# Editing a minibinder against ribonuclease VapC

The starting design is an 83-residue helical minibinder that lays its fifth helix against the bacterial ribonuclease VapC.

Target sequence: MILLDTCALVFDALAPERLSAEALRAIEEGEENGSLACCDISLWEIAMLVAKGRLDPGTDALSFLKLVLASRVIRPLPITPEIAEISANDALFAHHDPADRIIAATALHHGGPLVTCDQALQTVKGLKIIW

Starting design: NDERDRRYLARVKEKLSREDRYAVLSRQFDPEAAQIFFDGITASNDADRAKESFLRKANENGYSGEKLFRLVVRAFMPELEAQ

Predicted starting complex, target first:
């Protein structure tokens, strides 16, 4: 499983030139193997960015989100009780916002790498980052 | 059904006919938008001409064709990426 964070989803969809070569390779490999995933909270984050006018995908938020998931065959993963507990661990995440905690906890729980441009997540113990 | 359709598409996307892909994917999108996008990208088998047609149809209908083209090709007509 290869987990995409919110920024990776947006870059792959709207600004692929902002993906690193390693991130793009991981996304393409994950699509071929049927192993691409995201956390459900990233869908909400994207919808909020569109609603606030901070992201303009050229269509409505619902159509955009469905197109993003279909175009790369991305599976949205739920926030489980186990993931919620991991995300609340201040020893891992004392200075990270709630969405970053949940996304990183999802990656830790499933044991897969996280595709993210967020350098702050590089310090999270046990988290494998691709960028 | 949407989740089932997505998993089915993931396993067989490259093997479905254009019409079957349209039928599966149109249940995921607003039907009017899906029709506009599909009409645009199927207007030609030539990638440059399909892009031009898609941009025109999308922009005429209030979408940003430039932002959407690559996503729509991936979803509906991945064979155009090979050109």

Below, target residues are always labelled as such, and all others are the binder's. On helix 5, L71 rests on a nonpolar patch of target A13, F64 and L67. Around it, K67 and R74 form salt bridges with target D56 and D12 respectively, and R70 hydrogen-bonds to the target backbone. Helices 1 and 2 and two loops add further contacts.

All structures and outcomes here come from computational predictions of the interface, not from measurements.

1. On a budget reserved for better binding, does S64D with P78R qualify? It does; predicted binding rises sharply. D64 keeps serine's backbone hydrogen bond with target G58. Where P78 made no lasting contact, R78 forms a salt bridge with target E31, hydrogen-bonds to the backbone of target S71 and touches target V73. K13 gives up those same polar partners, and Q28 shifts its backbone bond from target K66 to target S63. Arginine's reach and charge plausibly drive the gain, though neither edit is tested alone. Both carry forward in the running best.

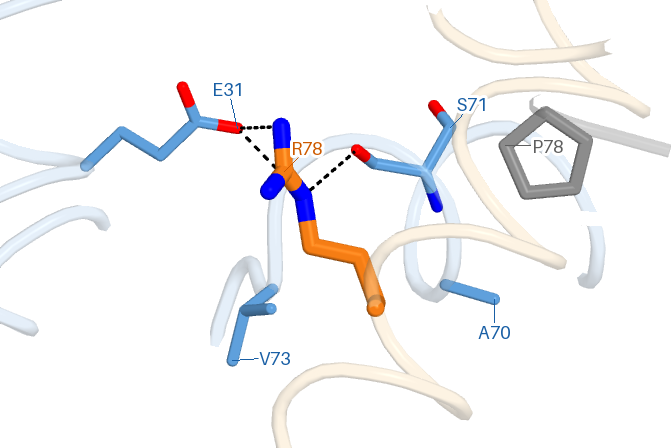
P78R near target E31, S71 and V73, with the old side chain gray, the new one orange and target residues blue. These views use one predicted model apiece and draw its polar contacts as dashes; some don't hold up in repeat predictions, and the text doesn't count them.

2. Is it fair to say that F29N with R74W outperforms the running best? No; it is predicted to do far worse. F29 lay against target T59, S63 and L67, and R74 against target S71. The variant cannot be placed reliably, so its contacts are unknown, but small, polar asparagine probably covers that surface poorly.

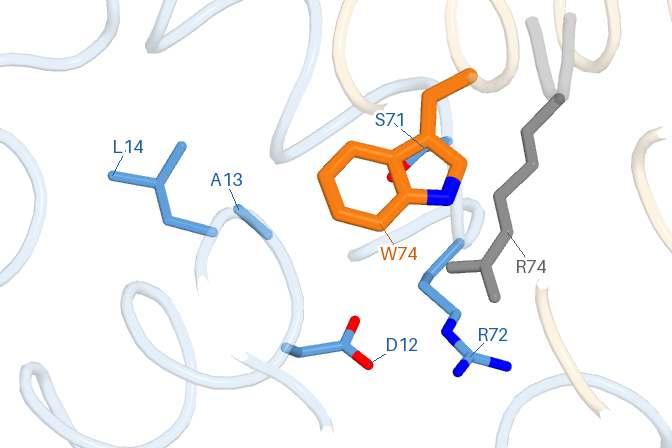
R74W near target D12, S71 and R72.

3. Is binding preserved with L68N, R70Y and R78K? No, predicted binding is greatly reduced, and the pose is uncertain. L68 touched target T59, while R70 hydrogen-bonded to the backbone of target D12 and A13. Tyrosine lacks arginine's multiple hydrogen-bond donors, and lysine at 78 may not span target E31 and S71.

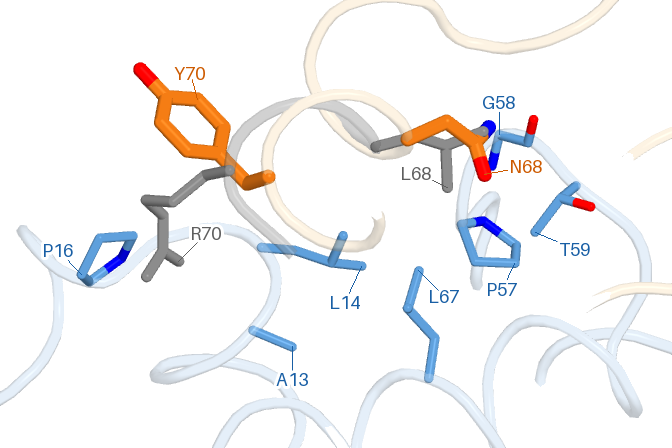
R70Y and L68N near target A13, P16 and T59.

4. Do K67W, R70I and R74S earn a place in the budget? They don't; predicted binding falls steeply. Three positive side chains go, including K67, the partner of target D56. No dependable pose emerges, but losing them beside acidic target residues is a plausible cause.

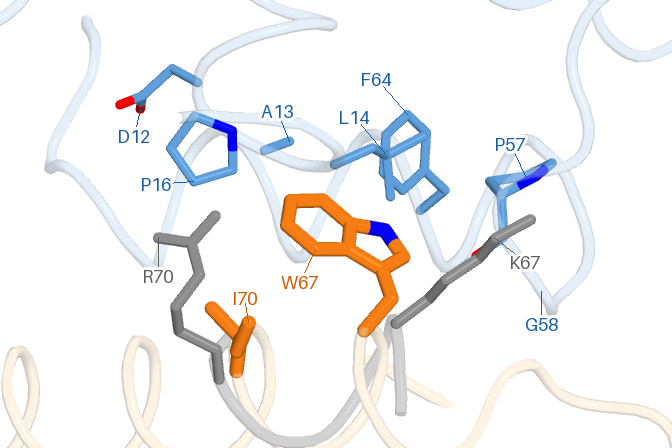
K67W and R70I near target D12, A13, L14 and P57.

5. Does the variant with D64Y, L71M and R78W outperform the running best? No; it ranks far lower in prediction, with no clear placement. Tryptophan cannot reproduce the salt bridge from R78 to target E31, and flexible methionine may fit the nonpolar patch less well than leucine.

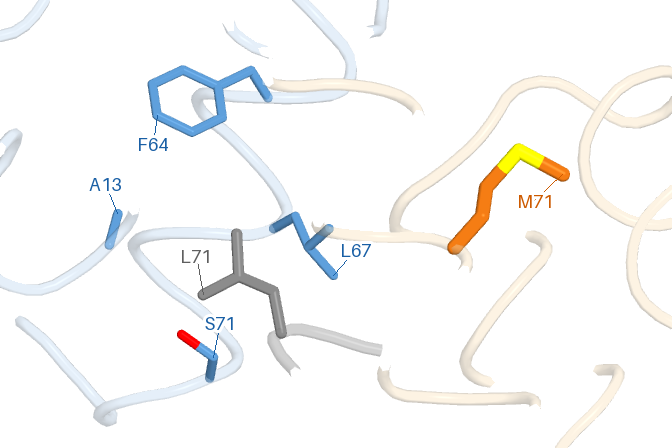
L71M near target A13, F64 and L67.

6. Does binding survive Y63Q, R70Y and L71H? It is predicted to weaken greatly, leaving the new contacts unresolved. The edits remove the ring resting on target T59, replace the backbone-binding arginine and put polar histidine where leucine met the nonpolar patch. Any of these could contribute.

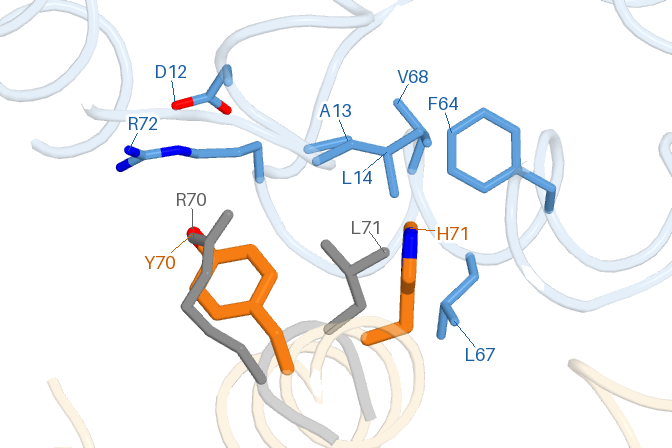
L71H and R70Y near target D12, A13, F64 and L67.

7. If only gains are worth funding, do Q28Y, F29T and R74S qualify? They don't; computed binding drops sharply. Q28 and F29 both lay over target L67, and R74 met target S71. The smaller residues at 29 and 74 may give up useful packing, though the pose is too uncertain to tell.

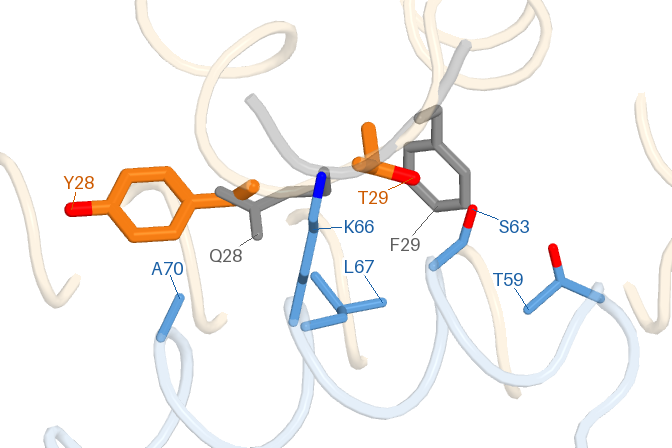
Q28Y and F29T near target S63, K66 and L67.

8. Do E14S, R56K and V72L beat the running best? No; predicted performance is on par. Positions 14 and 56 make no lasting target contact before or after, and L72 touches target L67 as valine did. K67 picks up target P57 and R74 a salt bridge with target D12, without evident benefit. The edits are not kept.

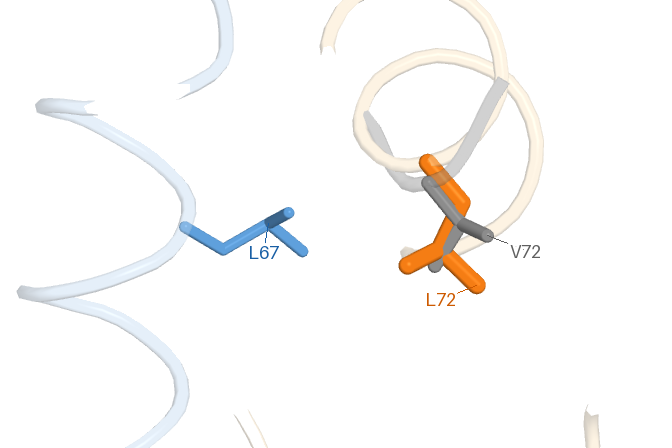
V72L beside target L67.

9. Is binding maintained with Q28W, L68T and R74Q? No, it is expected to be much weaker, and no trustworthy pose results. Q28 lay along target K66 and L67, L68 on target T59, and R74 on target S71. Added bulk at 28, shorter reach at 68 or lost charge at 74 could each matter.

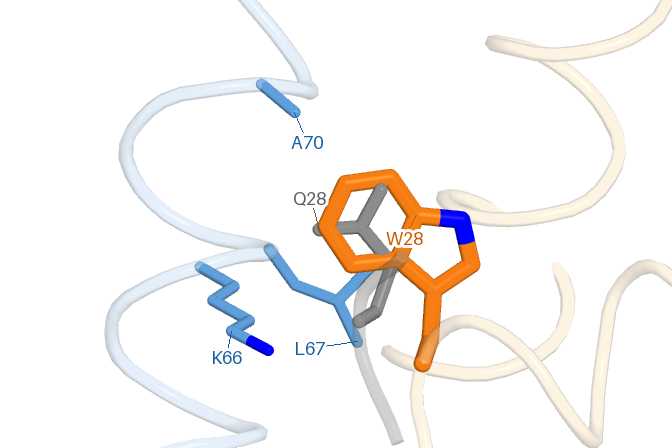
Q28W near target K66, L67 and A70.

10. Are D64P, L68I and R70G worth the budget? They aren't; predicted binding falls a long way. The new contacts are unknown, but proline has no backbone NH, which may disrupt the bond with target G58. Glycine also removes the whole side chain that reached target D12 and A13.

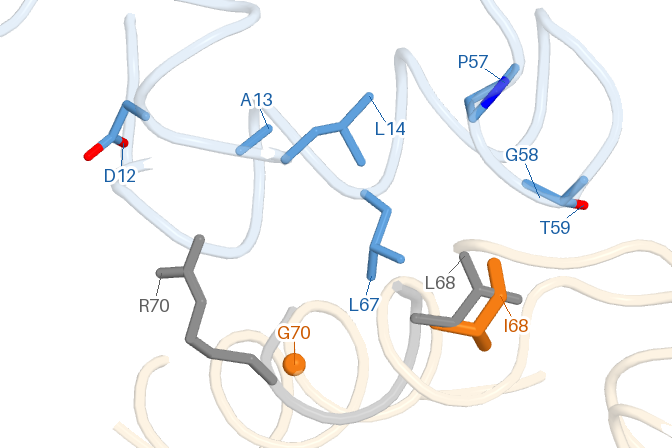
R70G and L68I near target D12, A13 and T59.

11. Does R4K with R74E outperform the running best? No; it is modelled as far worse, without a settled pose. R4 only grazed target E28 and its replacement stays positive, so suspicion falls on R74E. Glutamate might suit nearby target R72, but could be repelled by target D12, which R74 pairs with in some models.

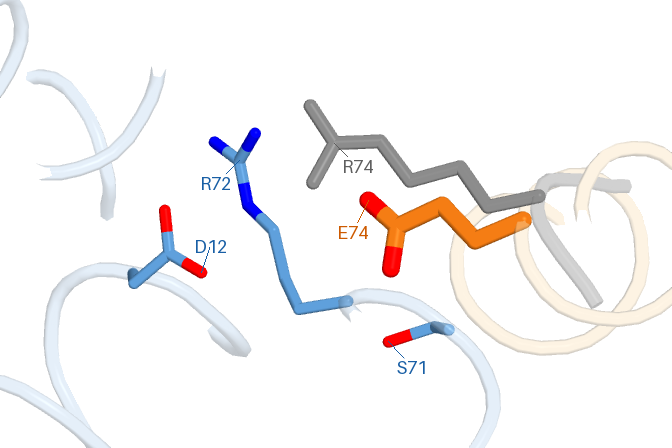
R74E near target D12, S71 and R72.

12. Is binding preserved with K67S, L71F and V72I? No, predicted binding is much reduced, and the placement is unreliable. Serine cannot keep lysine's salt bridge with target D56. Phenylalanine may crowd the space leucine filled around target A13 and L67.

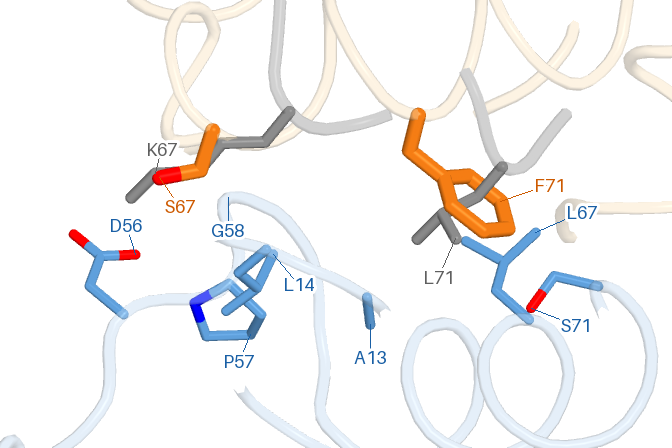
L71F and K67S near target A13, D56 and L67.

13. With funds only for improvements, do Q28L, K51R and F76L qualify? They do; predicted binding goes up. L28 keeps the backbone bond to target S63 and offers a nonpolar side chain to target K66 and L67. R27 gains a backbone bond to target K66 and A75 meets target A70, while F29 leaves target T59 and V72 leaves target L67. Positions 51 and 76 still make no lasting target contact, so Q28L is the likeliest contributor, though it is not isolated. All three edits join the running best.

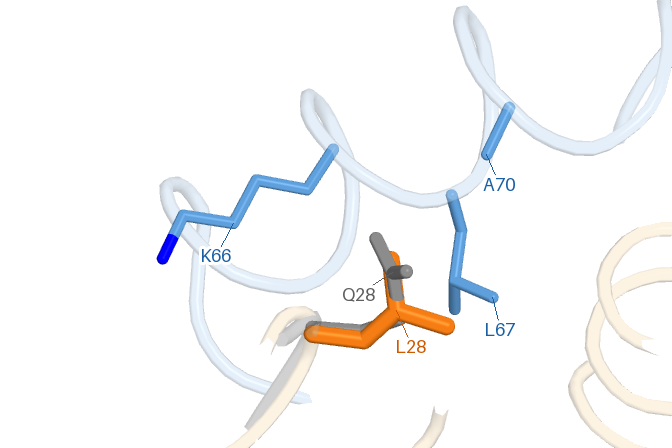
Q28L near target K66, L67 and A70.

14. Do D64Q, L71R and R74F outdo the running best? No; they are predicted to fall far short. Q64 adds a hydrogen bond to target D56, R71 bonds to target D12 and S71, and F74 still touches target S71. However, F29 loses target L67, K67 its salt bridge, and R70 its bond to target D12. Placing a charge on the nonpolar patch, close to positive target R72, probably costs more than the new bonds return.

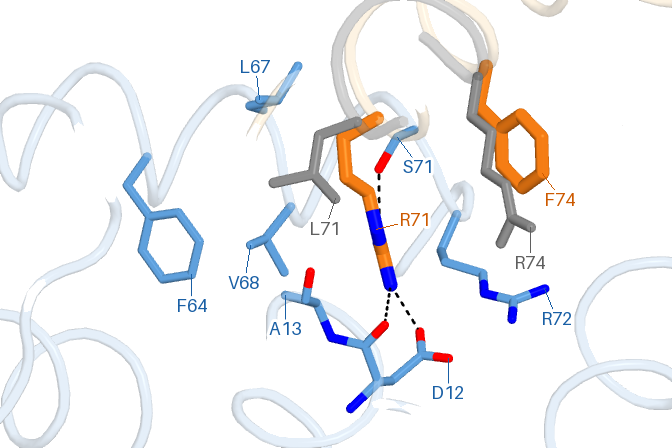
L71R and R74F near target D12, A13, L67, S71 and R72.

15. Does binding hold with D5Y, L28Y and A75V? Yes, predicted binding is essentially preserved. Y28 extends to target A70, V75 adds target L67 and S71, and R74 gains a salt bridge with target E31. Position 5 stays out of steady contact. The added contacts bring no clear gain, so the running best stands. Tyrosine's acceptance here suggests that the loss in round 7 owes more to F29T or R74S.

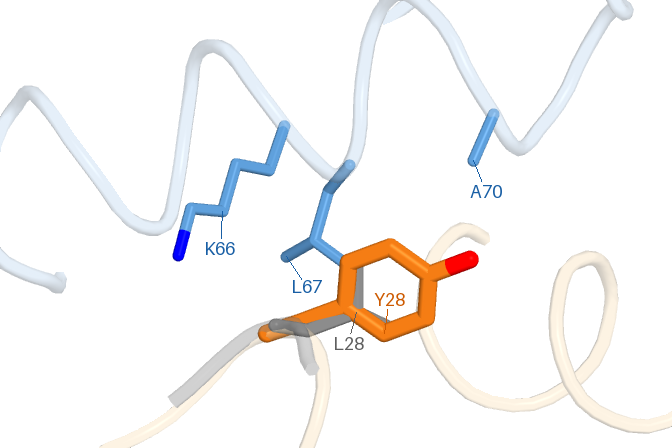
L28Y near target K66, L67 and A70.

16. Does L28F with R70W qualify for the budget? It doesn't; predicted binding goes down. F28 keeps leucine's contacts and adds target A70, which A75 loses. W70 makes no lasting contact, giving up target P16 and the backbone bonds to target D12 and A13. Since a ring at 28 is tolerated in round 15, R70W is the likelier cause.

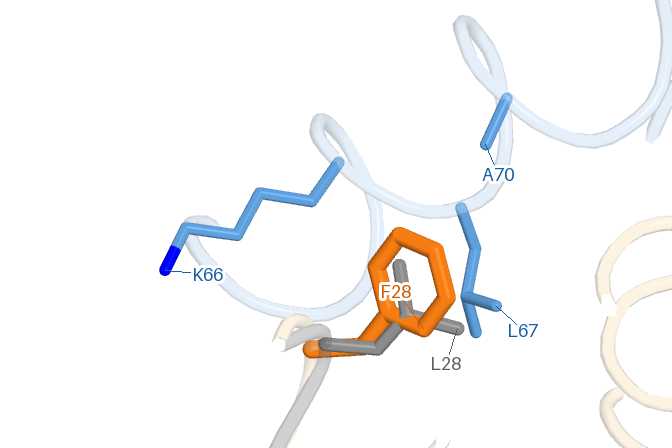
L28F near target K66, L67 and A70.

The best design overall comes from round 13. It carries Q28L, K51R, S64D, F76L and P78R, and is predicted to bind far better than the start.

Final design: NDERDRRYLARVKEKLSREDRYAVLSRLFDPEAAQIFFDGITASNDADRARESFLRKANENGYDGEKLFRLVVRALMRELEAQ

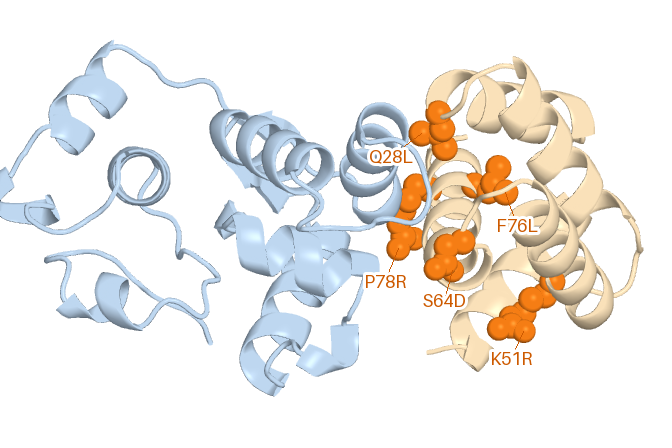
The final complex, with the target pale blue, the binder pale orange and side chains changed from the start as orange spheres.

Against this target, the predictions favor a nonpolar centre bordered by positive side chains. Leucine at 71 covers target A13, F64 and L67, helped by F29 and by leucine or tyrosine at 28. At the edges, K67 pairs with target D56, R70 bonds to the backbone of target D12 and A13, R74 lies on target S71, and R78 reaches target E31. Y63 and L68 rest on target T59, and the backbone at 64 bonds to target G58.

The predictions disfavor replacing those positive residues, shrinking F29, or putting charge or a ring at 71. Because every round combines edits, these preferences are inferences, best supported at 70, 71 and 74, where every variant with a replacement fares worse. Extra contacts alone do not ensure better predicted binding.